A surface that mixes histidines, charged groups and exposed backbone with hydrophobic patches poses an awkward chemical problem. A binder has to cover the nonpolar parts while offering a partner to each polar group that it takes away from water. The target here, a bacterial cupin domain-containing protein, presented such a surface to a nanobody of 118 residues.

Target sequence: MKYTHLNQQPTTKVSHNSAIDKQTMISSGQIDNLVYFSKACFPPGEIAAGHTHHDMTEVFFIDSGNGEFAINKQIIELTAGSCITIEPGDWHELRNTGDKPLKVTYFGLLTPVNC

Starting nanobody: QVQLVESGGGLVQPGGSLRLSCAASGFTFSYREMNWYRQVPGQGLEWVTSINTDGSTYYADSVKGRFTVSRDNPKSTVSLQMNSLKPEDTGVYYCMAQYGPLSDEEHWGQGTQVTVSS

Residues are numbered sequentially along each chain, without an antibody numbering scheme. All structures and effects described here were computed rather than measured, and real binding may differ.

In the starting model, the nanobody's CDR1 and CDR2 loops lay along target loops bearing H16, A49, G50, H54 and D55. CDR3 reached the strands, where binder L102 met target F42, F60 and Y106, and binder D104 and E106 formed salt bridges with target K22. Each step tested one replacement on the best design so far, initially this starting nanobody.

When Y99→F was modeled in CDR3, the stability of the complex was essentially unaffected. The tyrosine had rested against target V35, H53 and M56, and phenylalanine kept V35 and M56 while losing H53. Since these side chains differ only by a hydroxyl, that group appeared to contribute little. With no gain, the tyrosine stayed.

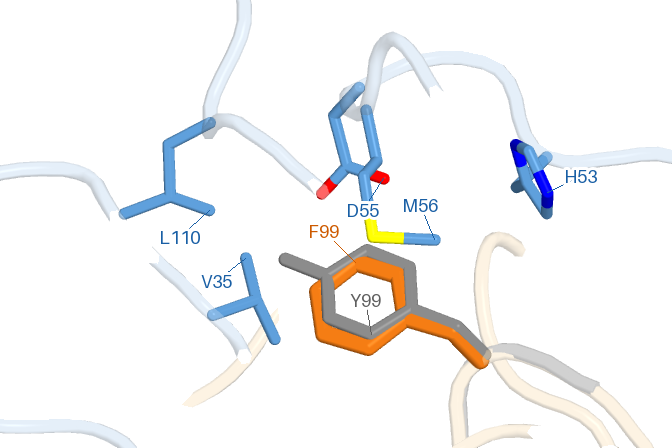
Binder Y99→F near target V35, H53 and M56, with the old side chain in gray, the new one in orange and target residues in blue. These views use one predicted model apiece and draw its polar contacts as dashes; the text goes by what most predictions agree on, which may be fewer bonds.

For P101→R, also in CDR3, predicted binding to the target was much lower. Arginine preserved the proline's contacts with target H16 and H51, hydrogen-bonded to the backbone of target A49, and used its own backbone to bond to H51. Binder Y99 lost touch with target H53. The new bonds may not have repaid the cost of confining a long, charged side chain and giving up proline's rigidity. The replacement was dropped.

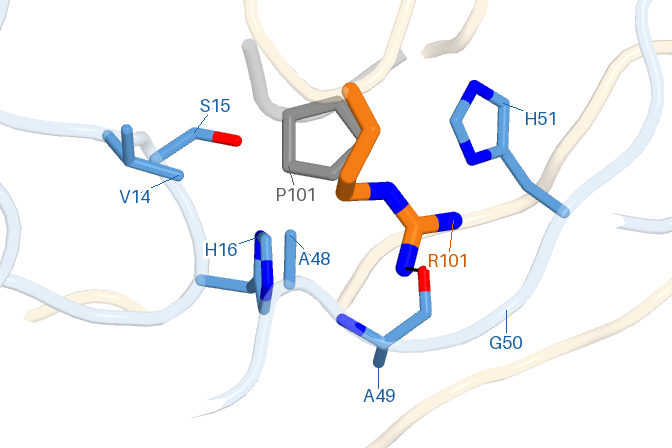
Binder P101→R with target H16, A48, A49 and H51.

With Y58→H introduced into CDR2, binding was expected to stay about the same. Tyrosine had covered target H16 and A49, whereas the smaller histidine reached only H16, and binder P101 picked up target A48. A different flat ring seemed an adequate substitute, but it offered no advantage and was not kept.

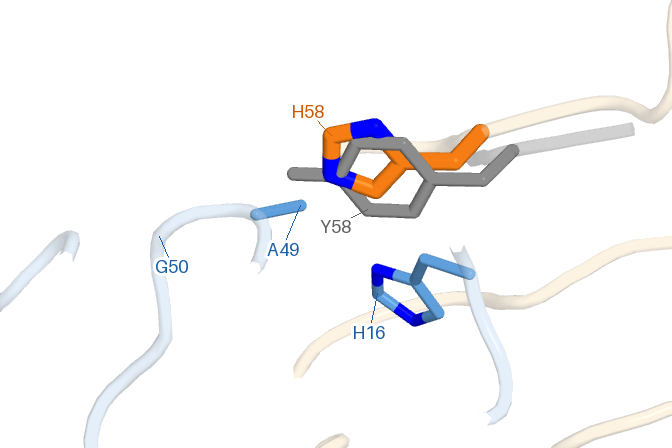
Binder Y58→H beside target H16, A49 and G50.

The S103→L variant was predicted to bind far less avidly than the best design so far. This CDR3 serine had sat against target Y36, with its backbone hydrogen-bonded to target K22. With leucine, the model could not place the binder reliably, so there were no new contacts to interpret. A bulky, branched side chain may simply not have fitted, and serine was retained.

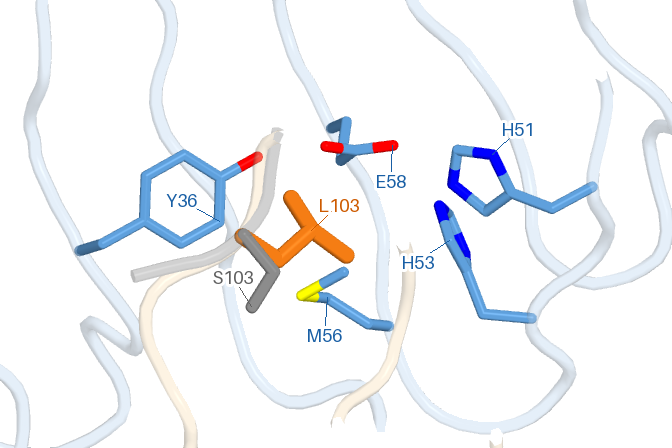
Binder S103→L with target Y36, H51, H53, M56 and E58.

Relative to the best design so far, Y58→A weakened the predicted association with the target. Alanine made no lasting contact where the CDR2 tyrosine had met target H16 and A49. Binder P101 traded target H16 for A48, and binder D104 lost its salt bridge to target K22. Since histidine had been tolerated here, the likely requirement was a ring large enough to reach H16. Tyrosine remained in place.

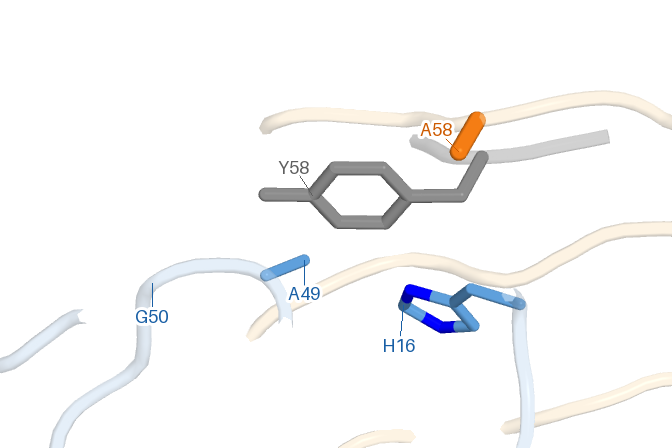
Binder Y58→A beside target H16, A49 and G50.

Modeling Y99→M in CDR3 destabilized the complex. Methionine still touched target V35 and M56, but met D55 in place of H53, while binder D104 gained contact with target Y36. Phenylalanine had also lost H53 without penalty, so that loss was an unlikely explanation. More plausibly, a flexible chain filled this space less well than a rigid ring. Methionine was set aside.

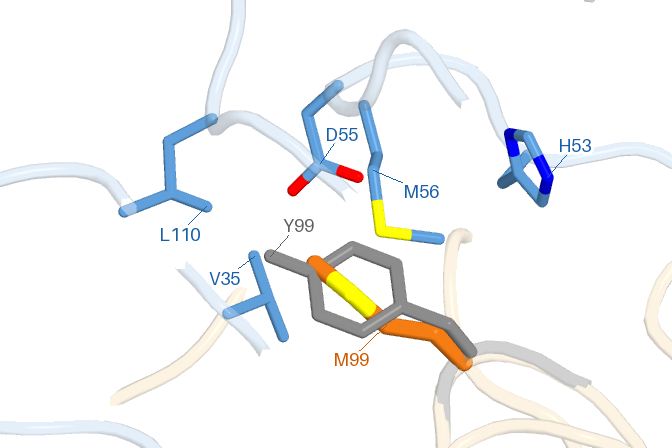
Binder Y99→M among target V35, H53, D55, M56 and L110.

For Y99→Q, computed binding was lower. Of the tyrosine's target partners, V35, H53 and M56, glutamine held on to M56 alone. A polar amide is a poor match for valine and methionine side chains, and like methionine it lacks a ring. The variants at this position together pointed to an aromatic preference, and Y99 stayed.

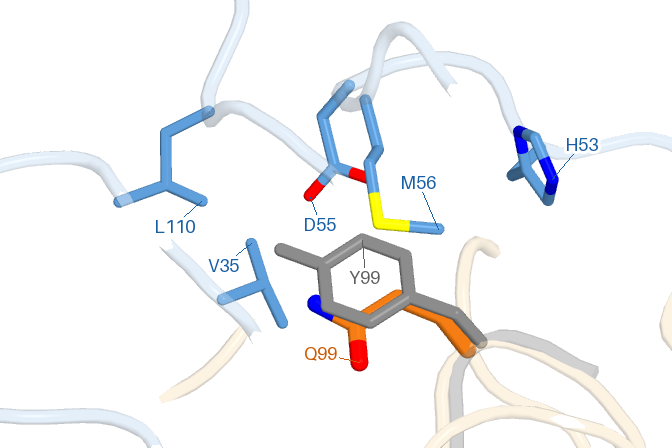
Binder Y99→Q among target V35, H53, D55, M56 and L110.

Introducing N35→R into CDR1 was expected to weaken binding sharply. The asparagine had only grazed target S15 and H16, yet with arginine no dependable binding arrangement emerged. Light contact does not necessarily mean spare room, and a long, charged side chain may have crowded this part of the interface. The replacement was discarded.

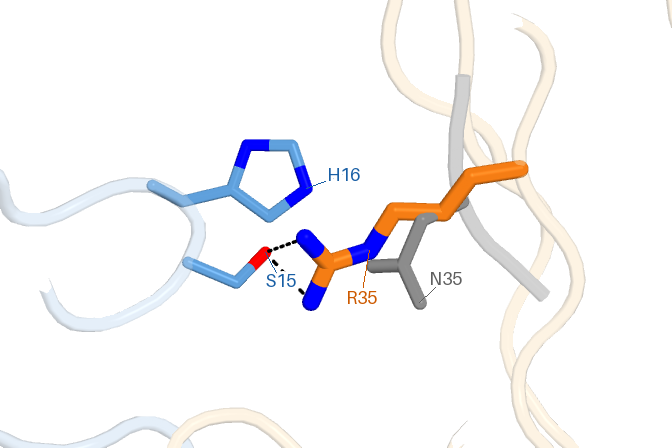
Binder N35→R next to target S15 and H16.

The E33→F variant was likely, by prediction, to bind more avidly than the best design so far. The CDR1 glutamate had hydrogen-bonded to target H16, and phenylalanine lay against that histidine instead. New hydrogen bonds joined binder N35 to target S15 and binder S103 to target Y36, although binder Y31 lost target V113. A ring can cover a histidine without the cost of stripping water from a carboxylate, which may explain the gain, along with the neighboring adjustments. This variant became the best design so far.

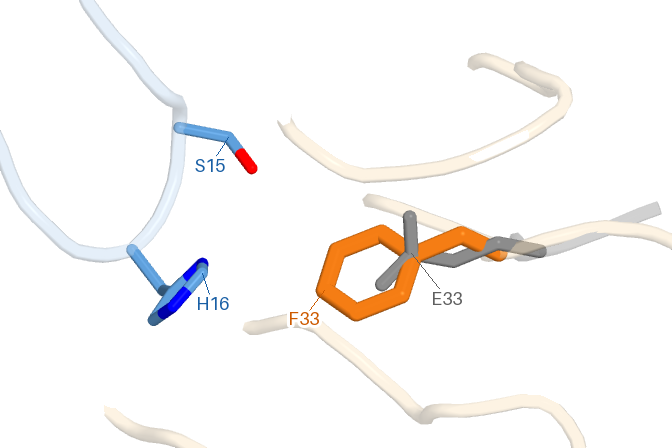
Binder E33→F next to target S15 and H16.

Compared with that design, N52→D in CDR2 weakened the modeled association. Asparagine had hydrogen-bonded to the backbone of target G50, whereas aspartate touched target H51 and bonded to the backbone of T52. Binder Y58 took up the bond to G50 but left target H16, binder Y99 exchanged target H53 for L110, and binder Y31 regained target V113. Aspartate lacks the amide's hydrogen-bond donor and adds a charge, either of which could have prompted this reshuffling. Asparagine was kept.

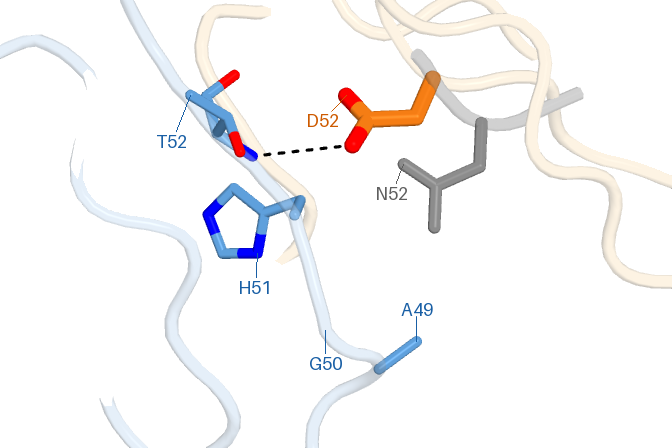
Binder N52→D along target A49, G50, H51 and T52.

When Y99→F was modeled again, now alongside F33, the complex was about as stable as before. This time the CDR3 phenylalanine retained all of the tyrosine's contacts, with target V35, H53 and M56. A neutral result in both settings supported the idea that the ring mattered more than the hydroxyl. The design continued with tyrosine.

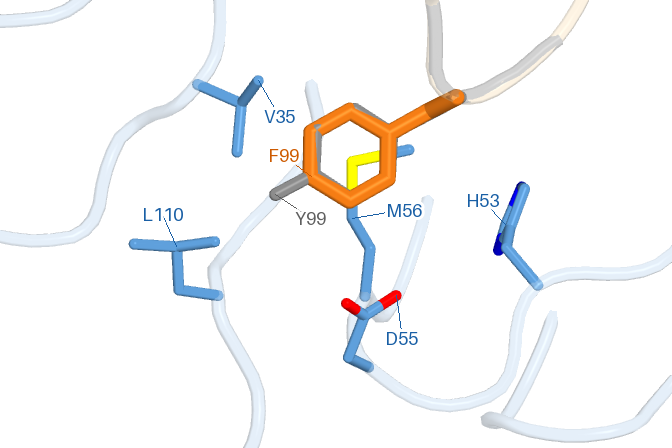
Binder Y99→F with target V35, H53, D55, M56 and L110.

For S50→V in CDR2, predicted binding was far lower. The serine, hydrogen-bonded to target H16 in the starting model, by now only brushed S15 and H16, and valine brushed just H16. Binder F33 gained target H51, but binder Y99 lost target H53, binder E105 lost target V35, and the salt bridge from binder E106 to target K22 broke. These distant changes suggested that a little extra bulk had shifted how the whole nanobody sat. Serine stayed.

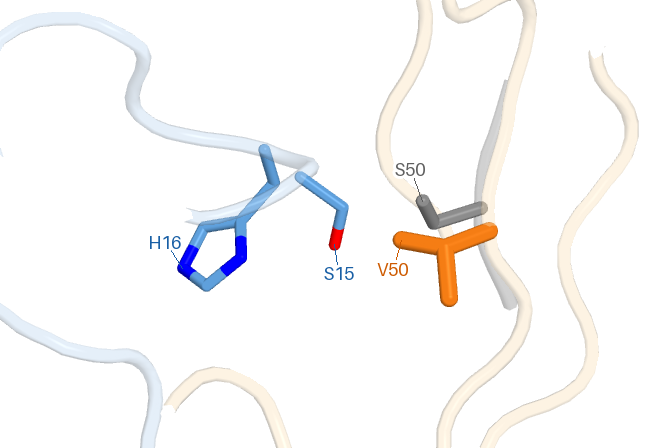
Binder S50→V beside target S15 and H16.

With D54→E introduced into CDR2, binding was expected to improve. Aspartate had made no persistent contact with the target, while glutamate hydrogen-bonded to target T52 and leaned against W91. Binder T53 also gained a bond to the backbone of target T52, and binder F33 and P101 both reached target A49. The charge was unchanged, so the benefit probably came from the reach of one extra methylene group. The design carrying E33→F + D54→E became the best design so far.

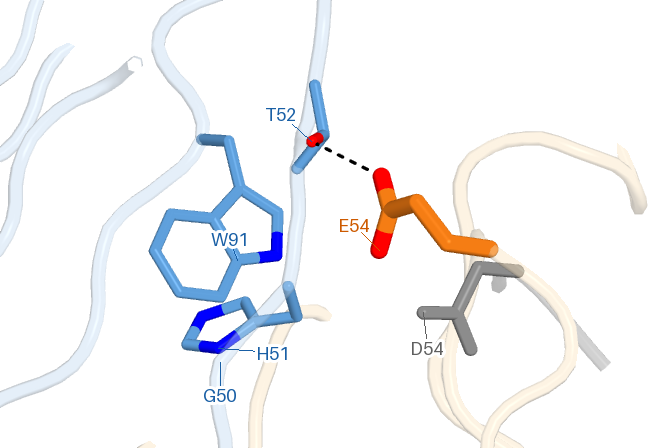
Binder D54→E with target G50, H51, T52 and W91.

The P101→G variant was predicted to bind much less avidly than the best design so far. The CDR3 proline had been nestled among target H16, A48, A49 and H51, and with glycine the model found no trustworthy placement for the binder. Glycine removes both the nonpolar ring and its restraint on the backbone. Together with the arginine result, this suggested that proline's compact, rigid shape was important, and it was retained.

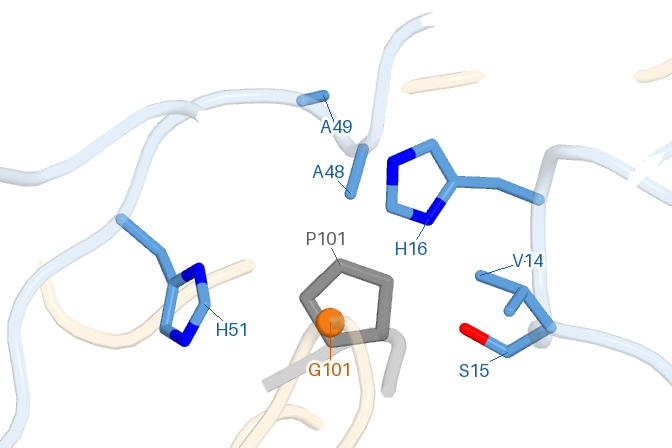
Binder P101→G among target H16, A48, A49 and H51.

Relative to the best design so far, T53→I greatly weakened the computed association. The CDR2 threonine had hydrogen-bonded to the backbone of target T52, which isoleucine merely touched. Binder F33, E54 and P101 lost their contacts with target A49, W91 and A48, respectively, while binder Y31 gained target V113 and binder E105 gained target S28. Both side chains branch near the backbone, so the lost hydroxyl and added bulk were the probable causes. Isoleucine was not adopted.

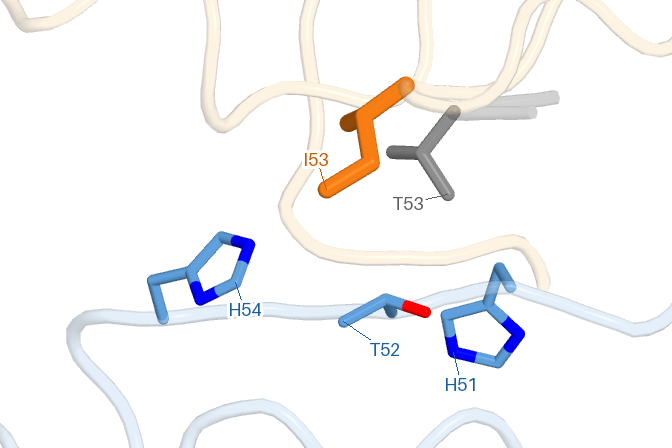
Binder T53→I near target H51, T52 and H54.

When E54→W was modeled in CDR2, the complex was strongly destabilized. Tryptophan touched target T52 and W91 but did not reproduce the glutamate's hydrogen bond, and the bond from binder T53 moved from the backbone of target T52 to its side chain. An aromatic neighbor was evidently no guarantee that a ring would help. With aspartate apparently too short and tryptophan bulky, the position seemed to suit a slender polar group with enough reach. Glutamate remained.

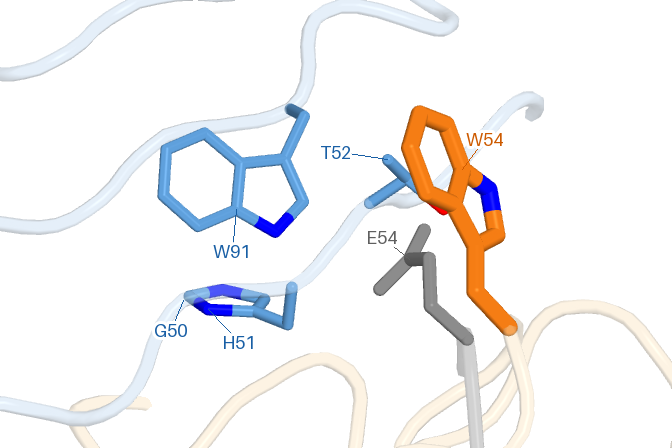
Binder E54→W with target G50, H51, T52 and W91.

For E105→P in CDR3, predicted binding was lower. Glutamate had lain against target V35, and proline kept no stable contact. The backbone bond from binder S103 and the salt bridge from binder E106, both to target K22, disappeared, although framework W47 gained a bond to the backbone of target S15. Proline restricts backbone geometry and may have bent this stretch away from the lysine. It was not carried forward.

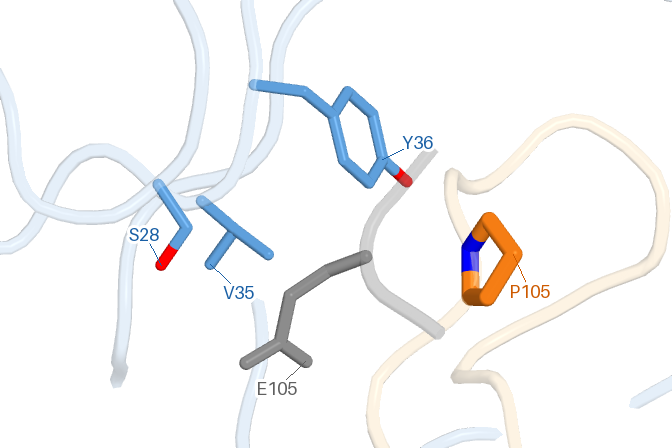
Binder E105→P near target S28, V35 and Y36.

Introducing Y31→A into CDR1 was expected to weaken binding. Tyrosine had covered target H54 and D55, whereas alanine only skimmed target T52, H53 and H54. No other contacts changed, so the simplest reading was that the lost ring had supplied useful surface against this loop. Tyrosine was kept.

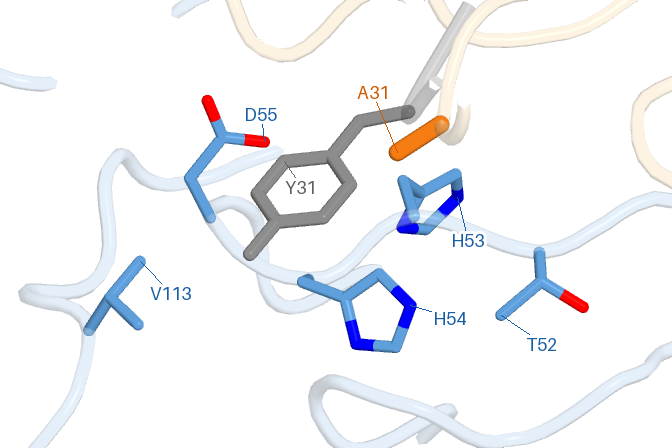
Binder Y31→A along target T52, H53, H54, D55 and V113.

The S50→N variant was, according to the model, likely to bind far less avidly than the best design so far. Like the CDR2 serine, asparagine made only glancing contact with target S15 and H16. However, binder N35 and framework Y37 lost their contacts with target S15, and binder F33 shifted from target A49 to H51. New backbone-mediated bonds linked binder W47 to target S15 and binder Y99 to target H53. Because polar asparagine and nonpolar valine both fared badly, size was the likelier limit, and serine stayed.

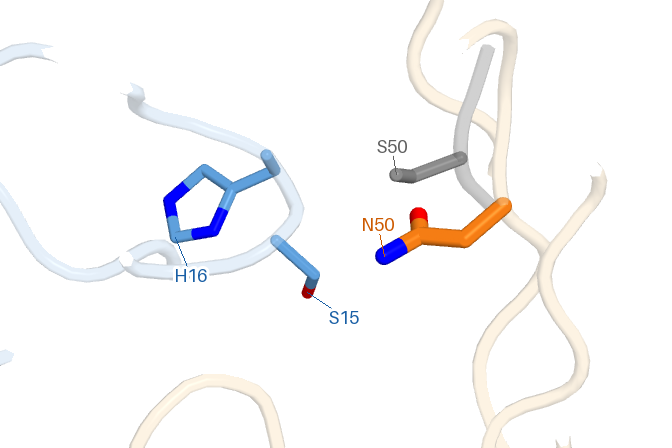
Binder S50→N beside target S15 and H16.

The best design overall carried E33→F + D54→E. It was predicted to bind far better than the starting nanobody, and its interface was modeled with confidence.

Final nanobody: QVQLVESGGGLVQPGGSLRLSCAASGFTFSYRFMNWYRQVPGQGLEWVTSINTEGSTYYADSVKGRFTVSRDNPKSTVSLQMNSLKPEDTGVYYCMAQYGPLSDEEHWGQGTQVTVSS

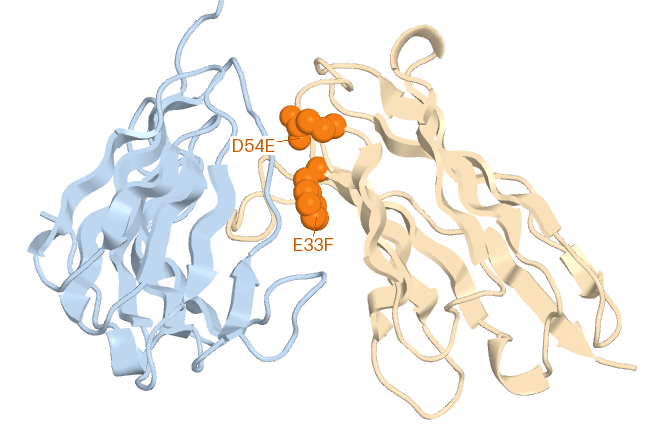
The whole final complex, with the target in pale blue, the binder in pale orange and the side chains changed from the start as orange spheres.

For this target, the predictions favored rings around the loops bearing H16 and A49. In the binder, that meant phenylalanine at position 33, which ended up against target A49, tyrosine or histidine at 58, and proline at 101. They also favored tyrosine or phenylalanine at binder position 99, against target V35 and M56, and tyrosine over alanine at 31, beside target H54 and D55. Along target G50 to T52, the preference was for well-placed hydrogen bonds from binder N52, T53 and E54, with the glutamate long enough to reach target W91.

Other modeled anchors were never varied, so their best side chains remained unknown. These included binder L102 against target F42, F60 and Y106, framework W47 against target S15 and H16, and the salt bridges from binder R32 to target D55 and from binder D104 and E106 to target K22.

The predictions disfavored larger side chains at binder positions 35, 50 and 103, a charge at 52, and bulky nonpolar groups at 53 and 54. They also argued against removing the rings at 31, 58, 99 and 101, or placing a proline at 105, in the stretch of CDR3 that held target K22.